# Side chains at the interface of a minibinder and an SCP2 domain

The target is an SCP2 domain-containing protein from Pseudomonadota: MTPPDRFARLPRLLAADADLMRRGHWLTVECRIDIGAEPFFLSISAGAIANLDRGLRLMRSTAFTFRAAEEAWARYWEPIPKPGWHDLFALTKRGAASMEGDLRPLLQNLQYFKDLLALPRLAQGA

The starting design is a minibinder of 64 residues: SRRLDELNREIEDAASRGDEEAAVDAAIRYLEQLFEEDGEDFTPEQKAFFERIIRRGWRKFLEQ

Folding the sequences together gives this model.
């Protein structure tokens, strides 16, 4: 499964995690997450995913963008990522990722976003 | 790590109360700890780079 296909499962993964949704209860934000060349537009409403659009949307306004190479996401989503690939800021310090825009909602909810964006680690076949 | 968990909380708390300087300081200390755990130097140039990113991201609503 490619990293973009894996990320596309995020709404189902979050829907199965009531505690994480509850921890983000006060968060409503539009953000953009790039998996290599594939942009995703993520709408969070009260800690739940209201929408996840795959592919460029020209008129979409978002608070912030977090972008990383497809290979960086693949390493980040290993079940036990290696040091340097295990944390969103670790990806950024390596130059494999970047962040831009209004970072206040990200910083205000840093653990929520770390847990949310790590959910694909838990996507497992039986 | 426990230290990174504590710093994560400091970032969130500072950001939630609107304290830009405290949030920047906590974020830089988070990065410092992260570099140390990876066995890497955190150079003055990297520190300045991350401070600029965070401050620019904090002050976006004040720009035209």
């Amino acid at each position: 499964m490619t990293p973009p296909d894996r990320f596309a499962r995020l709404p189902r993964l979050l829907a199965a995690d009531a505690d994480l949704m509850r921890r983000g209860h006060w968060l409503t934000v539009e953000c953009r997450i790039d998996i290599g060349a594939e942009p995703f537009f993520l709408s969070i409403s009260a800690g739940a995913i209201a929408n996840l659009d795959r592919g460029l949307r020209l008129m979409r306004s978002t608070a912030f963008t977090f972008r990383a190479a497809e290979e960086a996401w693949a390493r980040y989503w290993e079940p036990i990522p290696k040091p340097g690939w295990h944390d969103l800021f670790a990806l950024t310090k390596r130059g494999a990722a970047s962040m831009e825009g209004d970072l206040r909602p990200l910083l205000q909810n840093l653990q929520y976003f770390k847990d949310l964006l790590a959910l694909p680690r838990l996507a497992q076949g039986a | 790590s426990r230290r990174l968990d504590e710093l994560n909380r400091e970032i969130e708390d500072a950001a939630s109360r609107g304290d830009e300087e405290a949030a920047v300081d906590a974020a830089i200390r988070y990065l410092e700890q992260l570099f140390e755990e990876d066995g890497e130097d955190f150079t003055p140039e990297q520190k300045a780079f991350f401070e600029r990113i965070i401050r620019r991201g904090w002050r976006k609503f004040l720009e035209q």

The site runs from Pro83 to Lys114 of the target, so every residue numbered above 64 in what follows is the target's, and the rest are the binder's. It combines hydrophobic side chains (Phe89, Met99, Leu103, Leu107, Leu110) with basic ones (Lys93, Arg94, Arg104, Lys114), and all three binder helices reach it. Structures and effects on binding are computed estimates, with no experimental test behind them.

## Helices 3 and 1 along the target backbone

The first design carries F49R, at a helix 3 position where phenylalanine has no lasting contact with the target. The edit is predicted to improve binding and is carried forward. Arg49 forms a hydrogen bond to the backbone of Thr92, while Asp38 gains contact with Pro83 and Phe61 with Asp102. A long hydrogen-bond donor can probably use a carbonyl that the ring could not.

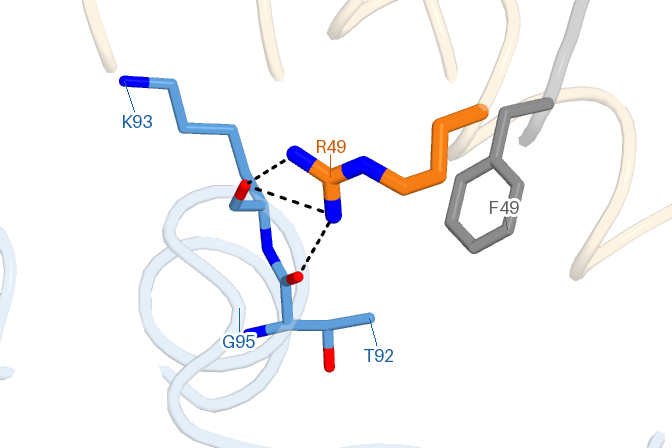
F49R beside target Thr92, Lys93 and Gly95, with the old side chain gray, the new one orange and target residues blue. Here and below, any dashes link polar atoms that lie close in one sampled model; only those that persist from model to model count as bonds in the text.

In helix 1, E12R replaces a glutamate that rests against Gln108 and Leu110 and hydrogen-bonds to the backbone of Leu110 and Gln111. Against the best design so far, this is predicted to weaken binding greatly. Arg12 keeps only the Gln108 contact, and the bond from Asn8 to Lys114 also disappears. The likely cause is that a carboxylate accepts hydrogen bonds from backbone amides, which arginine's side chain cannot do.

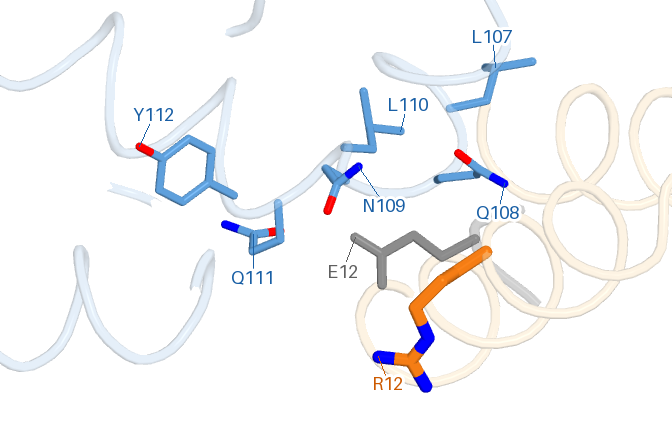
E12R with target residues Leu107 to Tyr112.

A15L enlarges an alanine that lies against Leu107 and Gln108 and bonds to Gln108 through its backbone. The calculation strongly disfavors it. The model gives no reliable placement for this design, so crowding by the leucine is only a plausible guess.

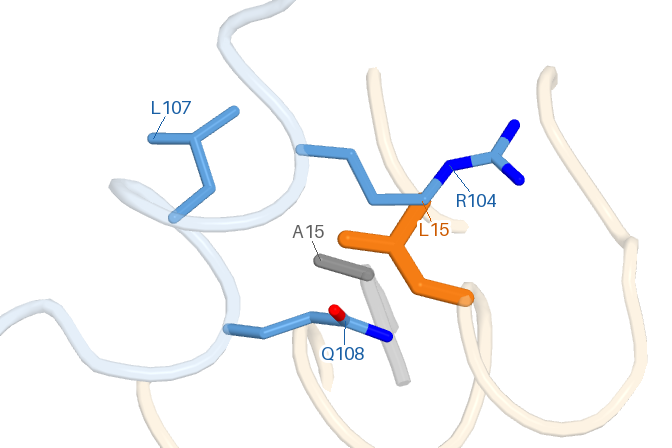
A15L near target Arg104, Leu107 and Gln108.

Gly57 in helix 3 shares a backbone-to-backbone hydrogen bond with Leu103, and G57H gives it a side chain. The edit is predicted to impair binding. His57 touches Glu100 and Leu103 and bonds to the Gly101 backbone, but the original bond is gone, as is the contact of Leu31 with Phe89. Glycine probably allows the two main chains a closer approach.

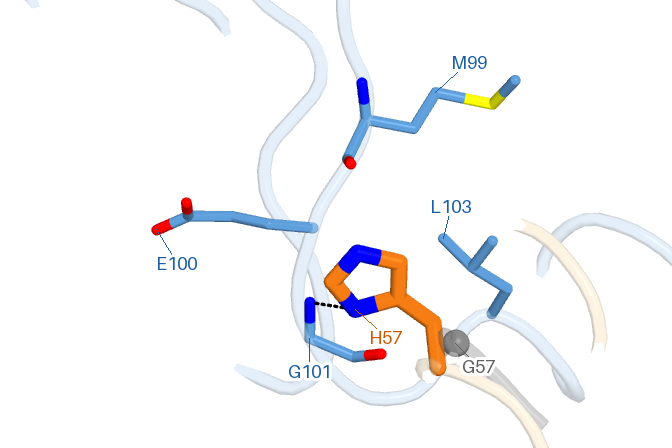
G57H among target Met99, Glu100, Gly101 and Leu103.

## The binder loop and the faces of helices 1 and 2

E40D shortens a loop residue that forms salt bridges with Lys93 and Arg94. It is predicted to be tolerated, without a gain, and Glu40 stays. Asp40 pairs with Lys93 alone, which suggests that an acid need not reach both partners.

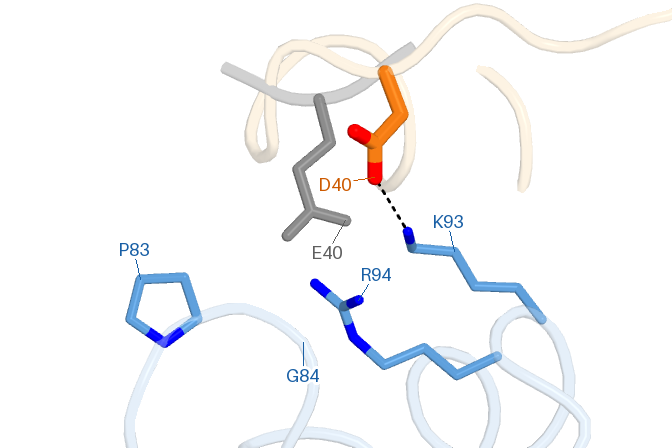
E40D near target Lys93 and Arg94.

E12I puts a branched hydrocarbon in place of the glutamate that bonds to the Leu110 and Gln111 backbone. This is predicted to be severely damaging. Ile12 still touches Leu110, but hydrophobic contact apparently cannot make up for the missing hydrogen bonds.

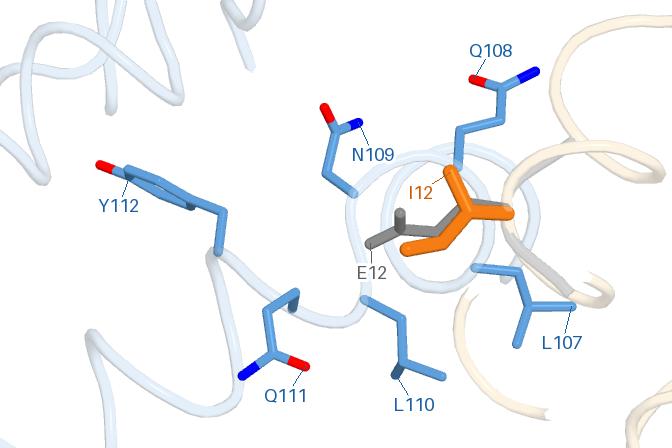
E12I beside target Gln108, Leu110 and Gln111.

E12L tries leucine at the same position, where glutamate also leans on Gln108 and Leu110. The design is heavily disfavored by the calculation. Leu12 meets only Gln108, while Ile11 loses Leu110 and Ala15 loses Leu107. The glutamate may therefore help seat its neighbors in helix 1.

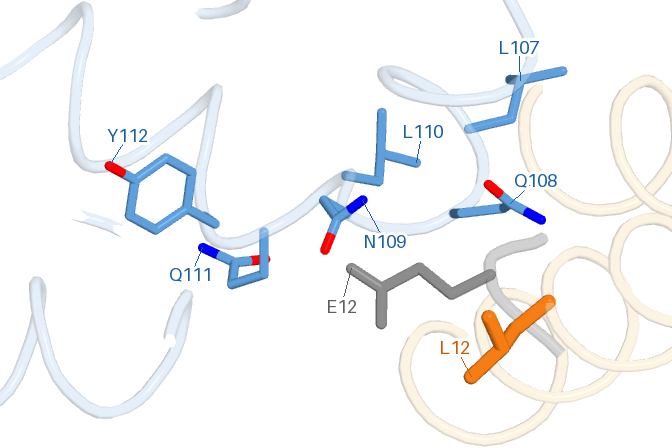
E12L with target Leu107, Gln108 and Leu110.

Ser16 only grazes Gln108, and S16Q lengthens it. Predicted binding is essentially unchanged, so serine is retained. Gln16 lies against Gln108 and bonds to its backbone, but at the rim of an interface such a bond may merely replace one with water.

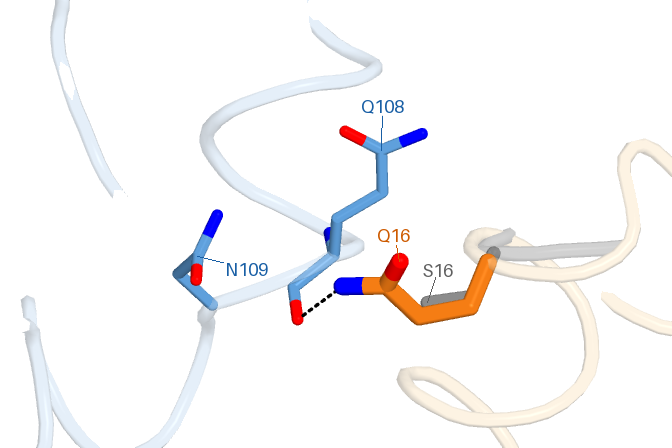
S16Q next to target Gln108 and Asn109.

In helix 2, A27Q replaces an alanine in faint contact with Phe89. The edit is predicted to impair binding sharply. Gln27 does rest against the ring, so the contacts alone do not explain the result. Burying a larger, polar group beside a hydrophobic patch may be the cost.

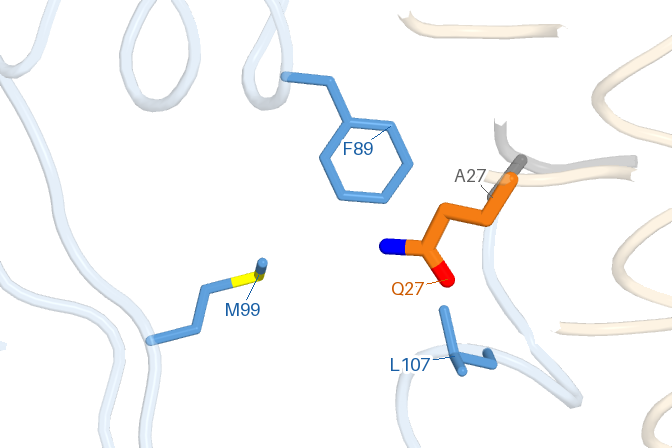
A27Q with target Phe89, Met99 and Leu107.

N8Q adds a methylene to the helix 1 asparagine that touches Leu110 and Gln111 and bonds to Lys114. It is predicted to weaken binding. Gln8 bonds to both Gln111 and Lys114, yet Gly57 loses its backbone bond to Leu103 and Asp38 leaves Pro83. The longer side chain may shift the binder as a whole.

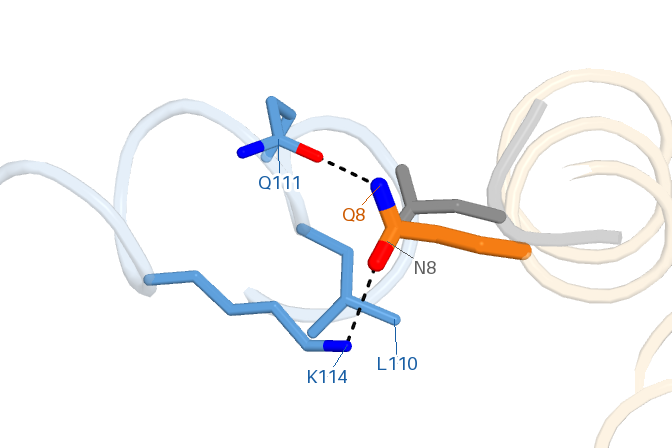
N8Q beside target Leu110, Gln111 and Lys114.

With E12K, an amine replaces the carboxylate that engages the backbone of Leu110 and Gln111. The calculation strongly disfavors the swap. Lys12 scarcely reaches Leu107 and Gln108, Asn8 loses Lys114, and Ile11 loses Leu110. This again points to a need for a hydrogen-bond acceptor.

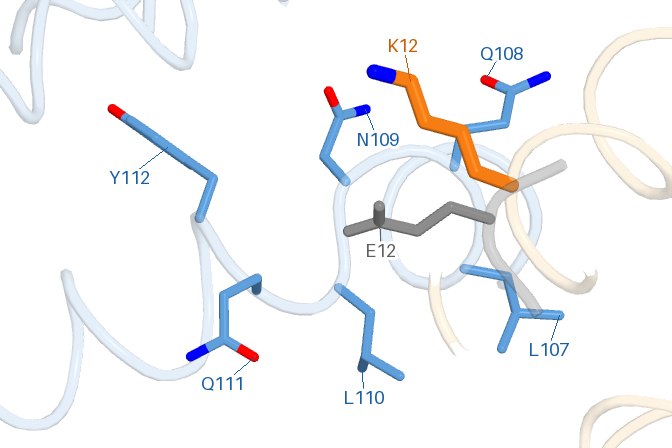
E12K alongside target residues Leu107 to Tyr112.

E40K reverses the charge of the loop residue paired with Lys93 and Arg94. It is predicted to be highly damaging. Lys40 holds no stable contact with the target and is probably repelled by the basic pair. Taken with E40D, this suggests that charge matters more here than length.

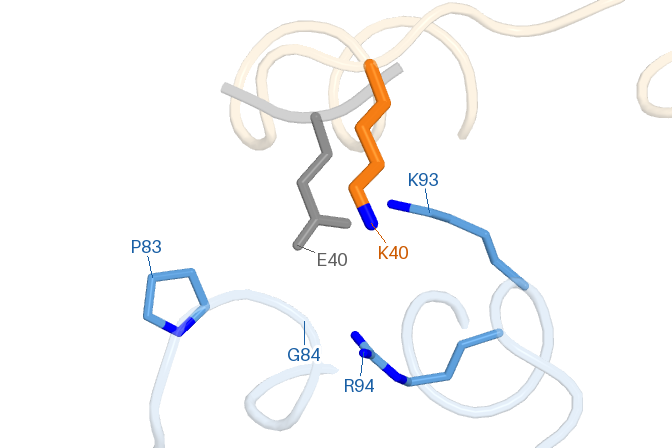
E40K with target Pro83, Gly84, Lys93 and Arg94.

S16A removes the hydroxyl from the serine that brushes Gln108. The edit is predicted to be neutral and is not kept. Ala16 makes the same marginal contact, and elsewhere Lys93 trades its salt bridge with Glu40 for hydrogen bonds to Gln46 and the Asp41 backbone. Position 16 seems to contribute little with any of the side chains tried.

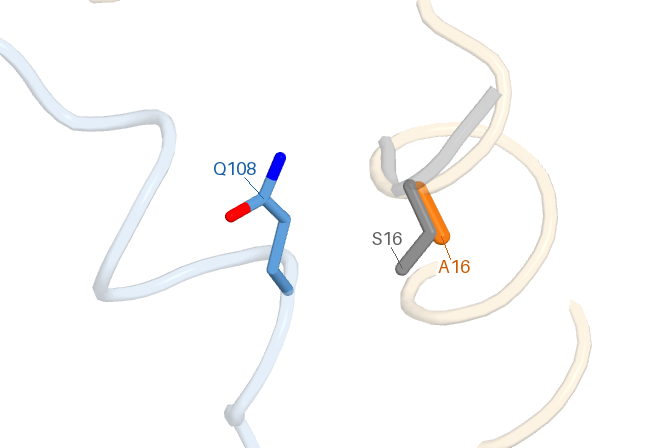
S16A next to target Gln108.

F35A strips the ring from a helix 2 residue that lies against Lys93. This is predicted to be advantageous, and the design becomes the best so far. Ala35 hardly touches Lys93, which now bonds to the backbone of Asp41. Removing bulk may let the loop settle around the lysine, although the same bond appeared with S16A without a net gain.

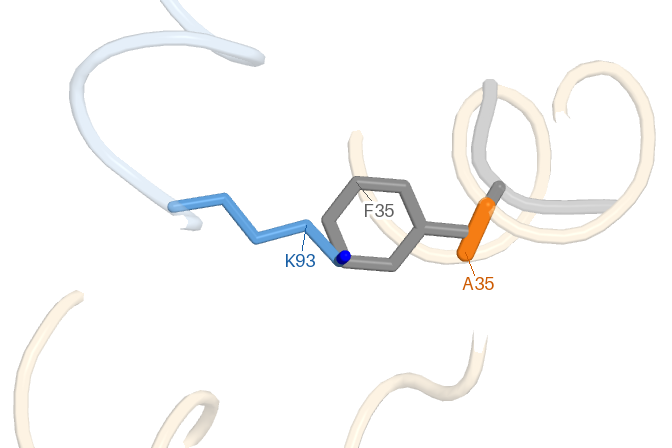
F35A beside target Lys93.

E12R is now made in the design carrying Ala35, where Glu12 still bonds to the Leu110 and Gln111 backbone. It is predicted to impair binding, though less steeply than before. Arg12 touches only Gln108, and Asn8 switches its hydrogen bond from Lys114 to Gln111. Loss of the acceptor remains the likely reason.

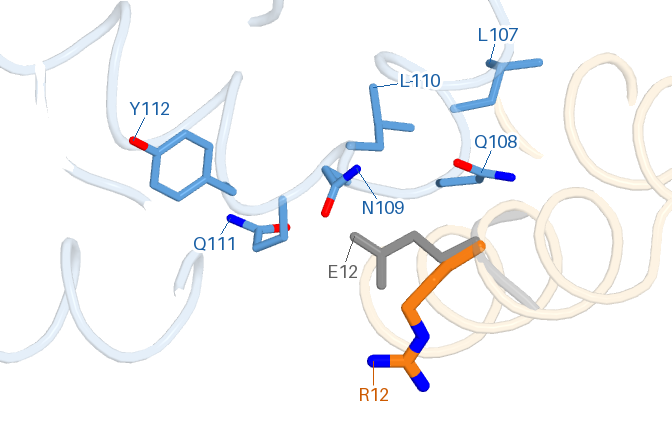
E12R with target Gln108, Leu110 and Gln111.

## Helix 3 and the surface from Met99 to Leu107

F61G removes a side chain that rests on Asp102 and Arg104, near the end of helix 3. The edit is predicted to strengthen binding and is carried forward. The backbone of Gly61 now forms a hydrogen bond with Arg104. Losing the ring probably gives that arginine access to the main chain, and glycine generally costs less at a helix end than in the middle.

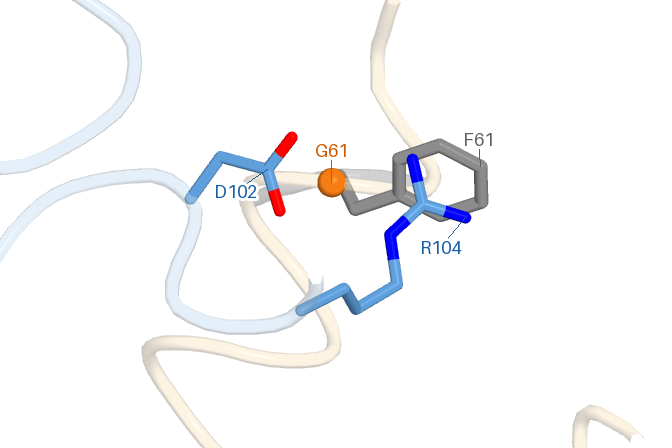
F61G near target Asp102 and Arg104.

I54H places an imidazole where isoleucine contacts Leu107. The calculation disfavors this design. His54 reaches Met99, Leu103 and Leu107, but Phe50 loses Thr92 and Met99, and the Gly57 bond to Leu103 breaks. A polar ring seems to suit this hydrophobic patch poorly and to displace its neighbors.

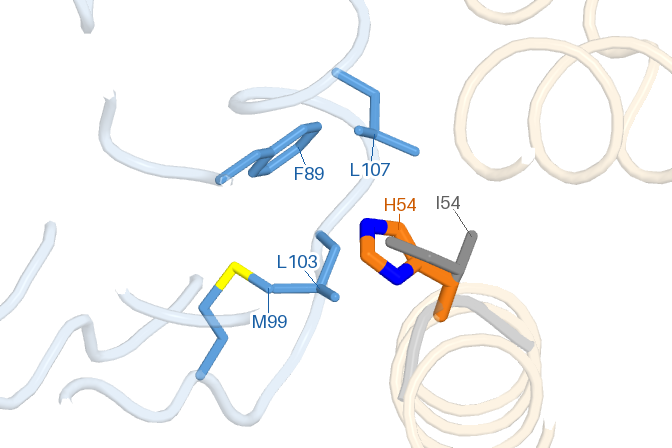
I54H among target Phe89, Met99, Leu103 and Leu107.

Phe50 sits against Phe89, Thr92 and Met99, and F50M exchanges its ring for a flexible chain. The edit is predicted to be tolerated but offers no advantage, so phenylalanine remains. Met50 keeps Phe89 and Thr92, while Ile54 loses Leu107. Hydrophobic bulk may matter more here than aromaticity.

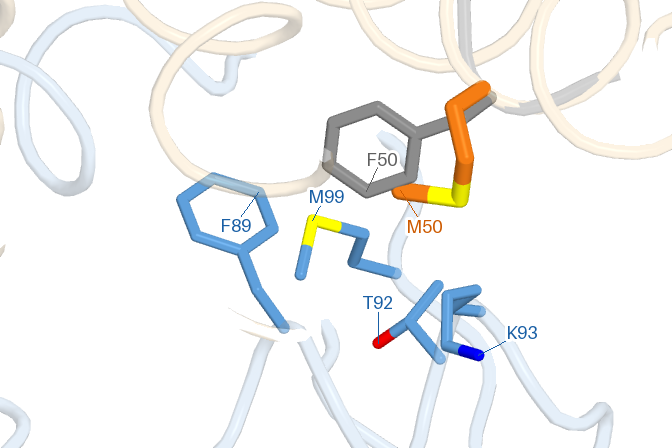
F50M with target Phe89, Thr92 and Met99.

K60A truncates a lysine that touches Gly101. Predicted binding stays about level, and the edit is left out. Ala60 only skims Gly101 and Asp102, which implies that the lysine's contact adds little.

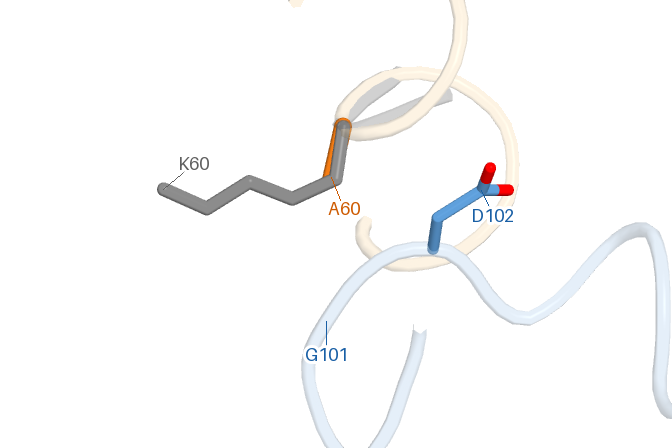
K60A beside target Gly101 and Asp102.

## The interface as a whole

The best design overall combines F49R, F35A and F61G, and the calculation favors it over the start by a wide margin: SRRLDELNREIEDAASRGDEEAAVDAAIRYLEQLAEEDGEDFTPEQKARFERIIRRGWRKGLEQ

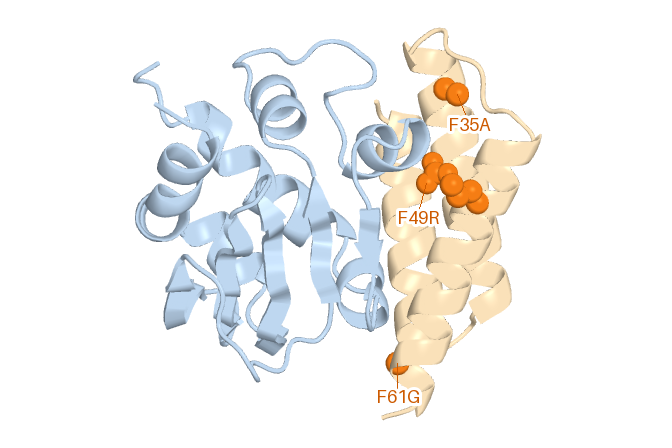
The final complex, with the target pale blue, the binder pale orange and side chains that differ from the start as orange spheres.

In helix 1, the predictions favor glutamate at position 12 to engage the backbone of Leu110 and Gln111, asparagine at 8 for Lys114, and a small residue at 15. In the loop they favor an acid at 40, facing Lys93 and Arg94. In helix 3 they favor arginine at 49 to reach the target backbone, hydrophobic side chains at 50 and 54 for Phe89, Met99 and Leu107, and glycine at 57 and 61, where the main chain does the bonding. Ile11, Tyr30, Leu31, Leu34 and Trp58 also line the modeled interface, but no edit tests them.

Positions 16 and 60 appear permissive. The calculations argue against basic or aliphatic residues at 12, positive charge at 40, a polar ring at 54, and bulk at 15, 27, 35, 57 or 61, even where the larger side chain touches more of the target.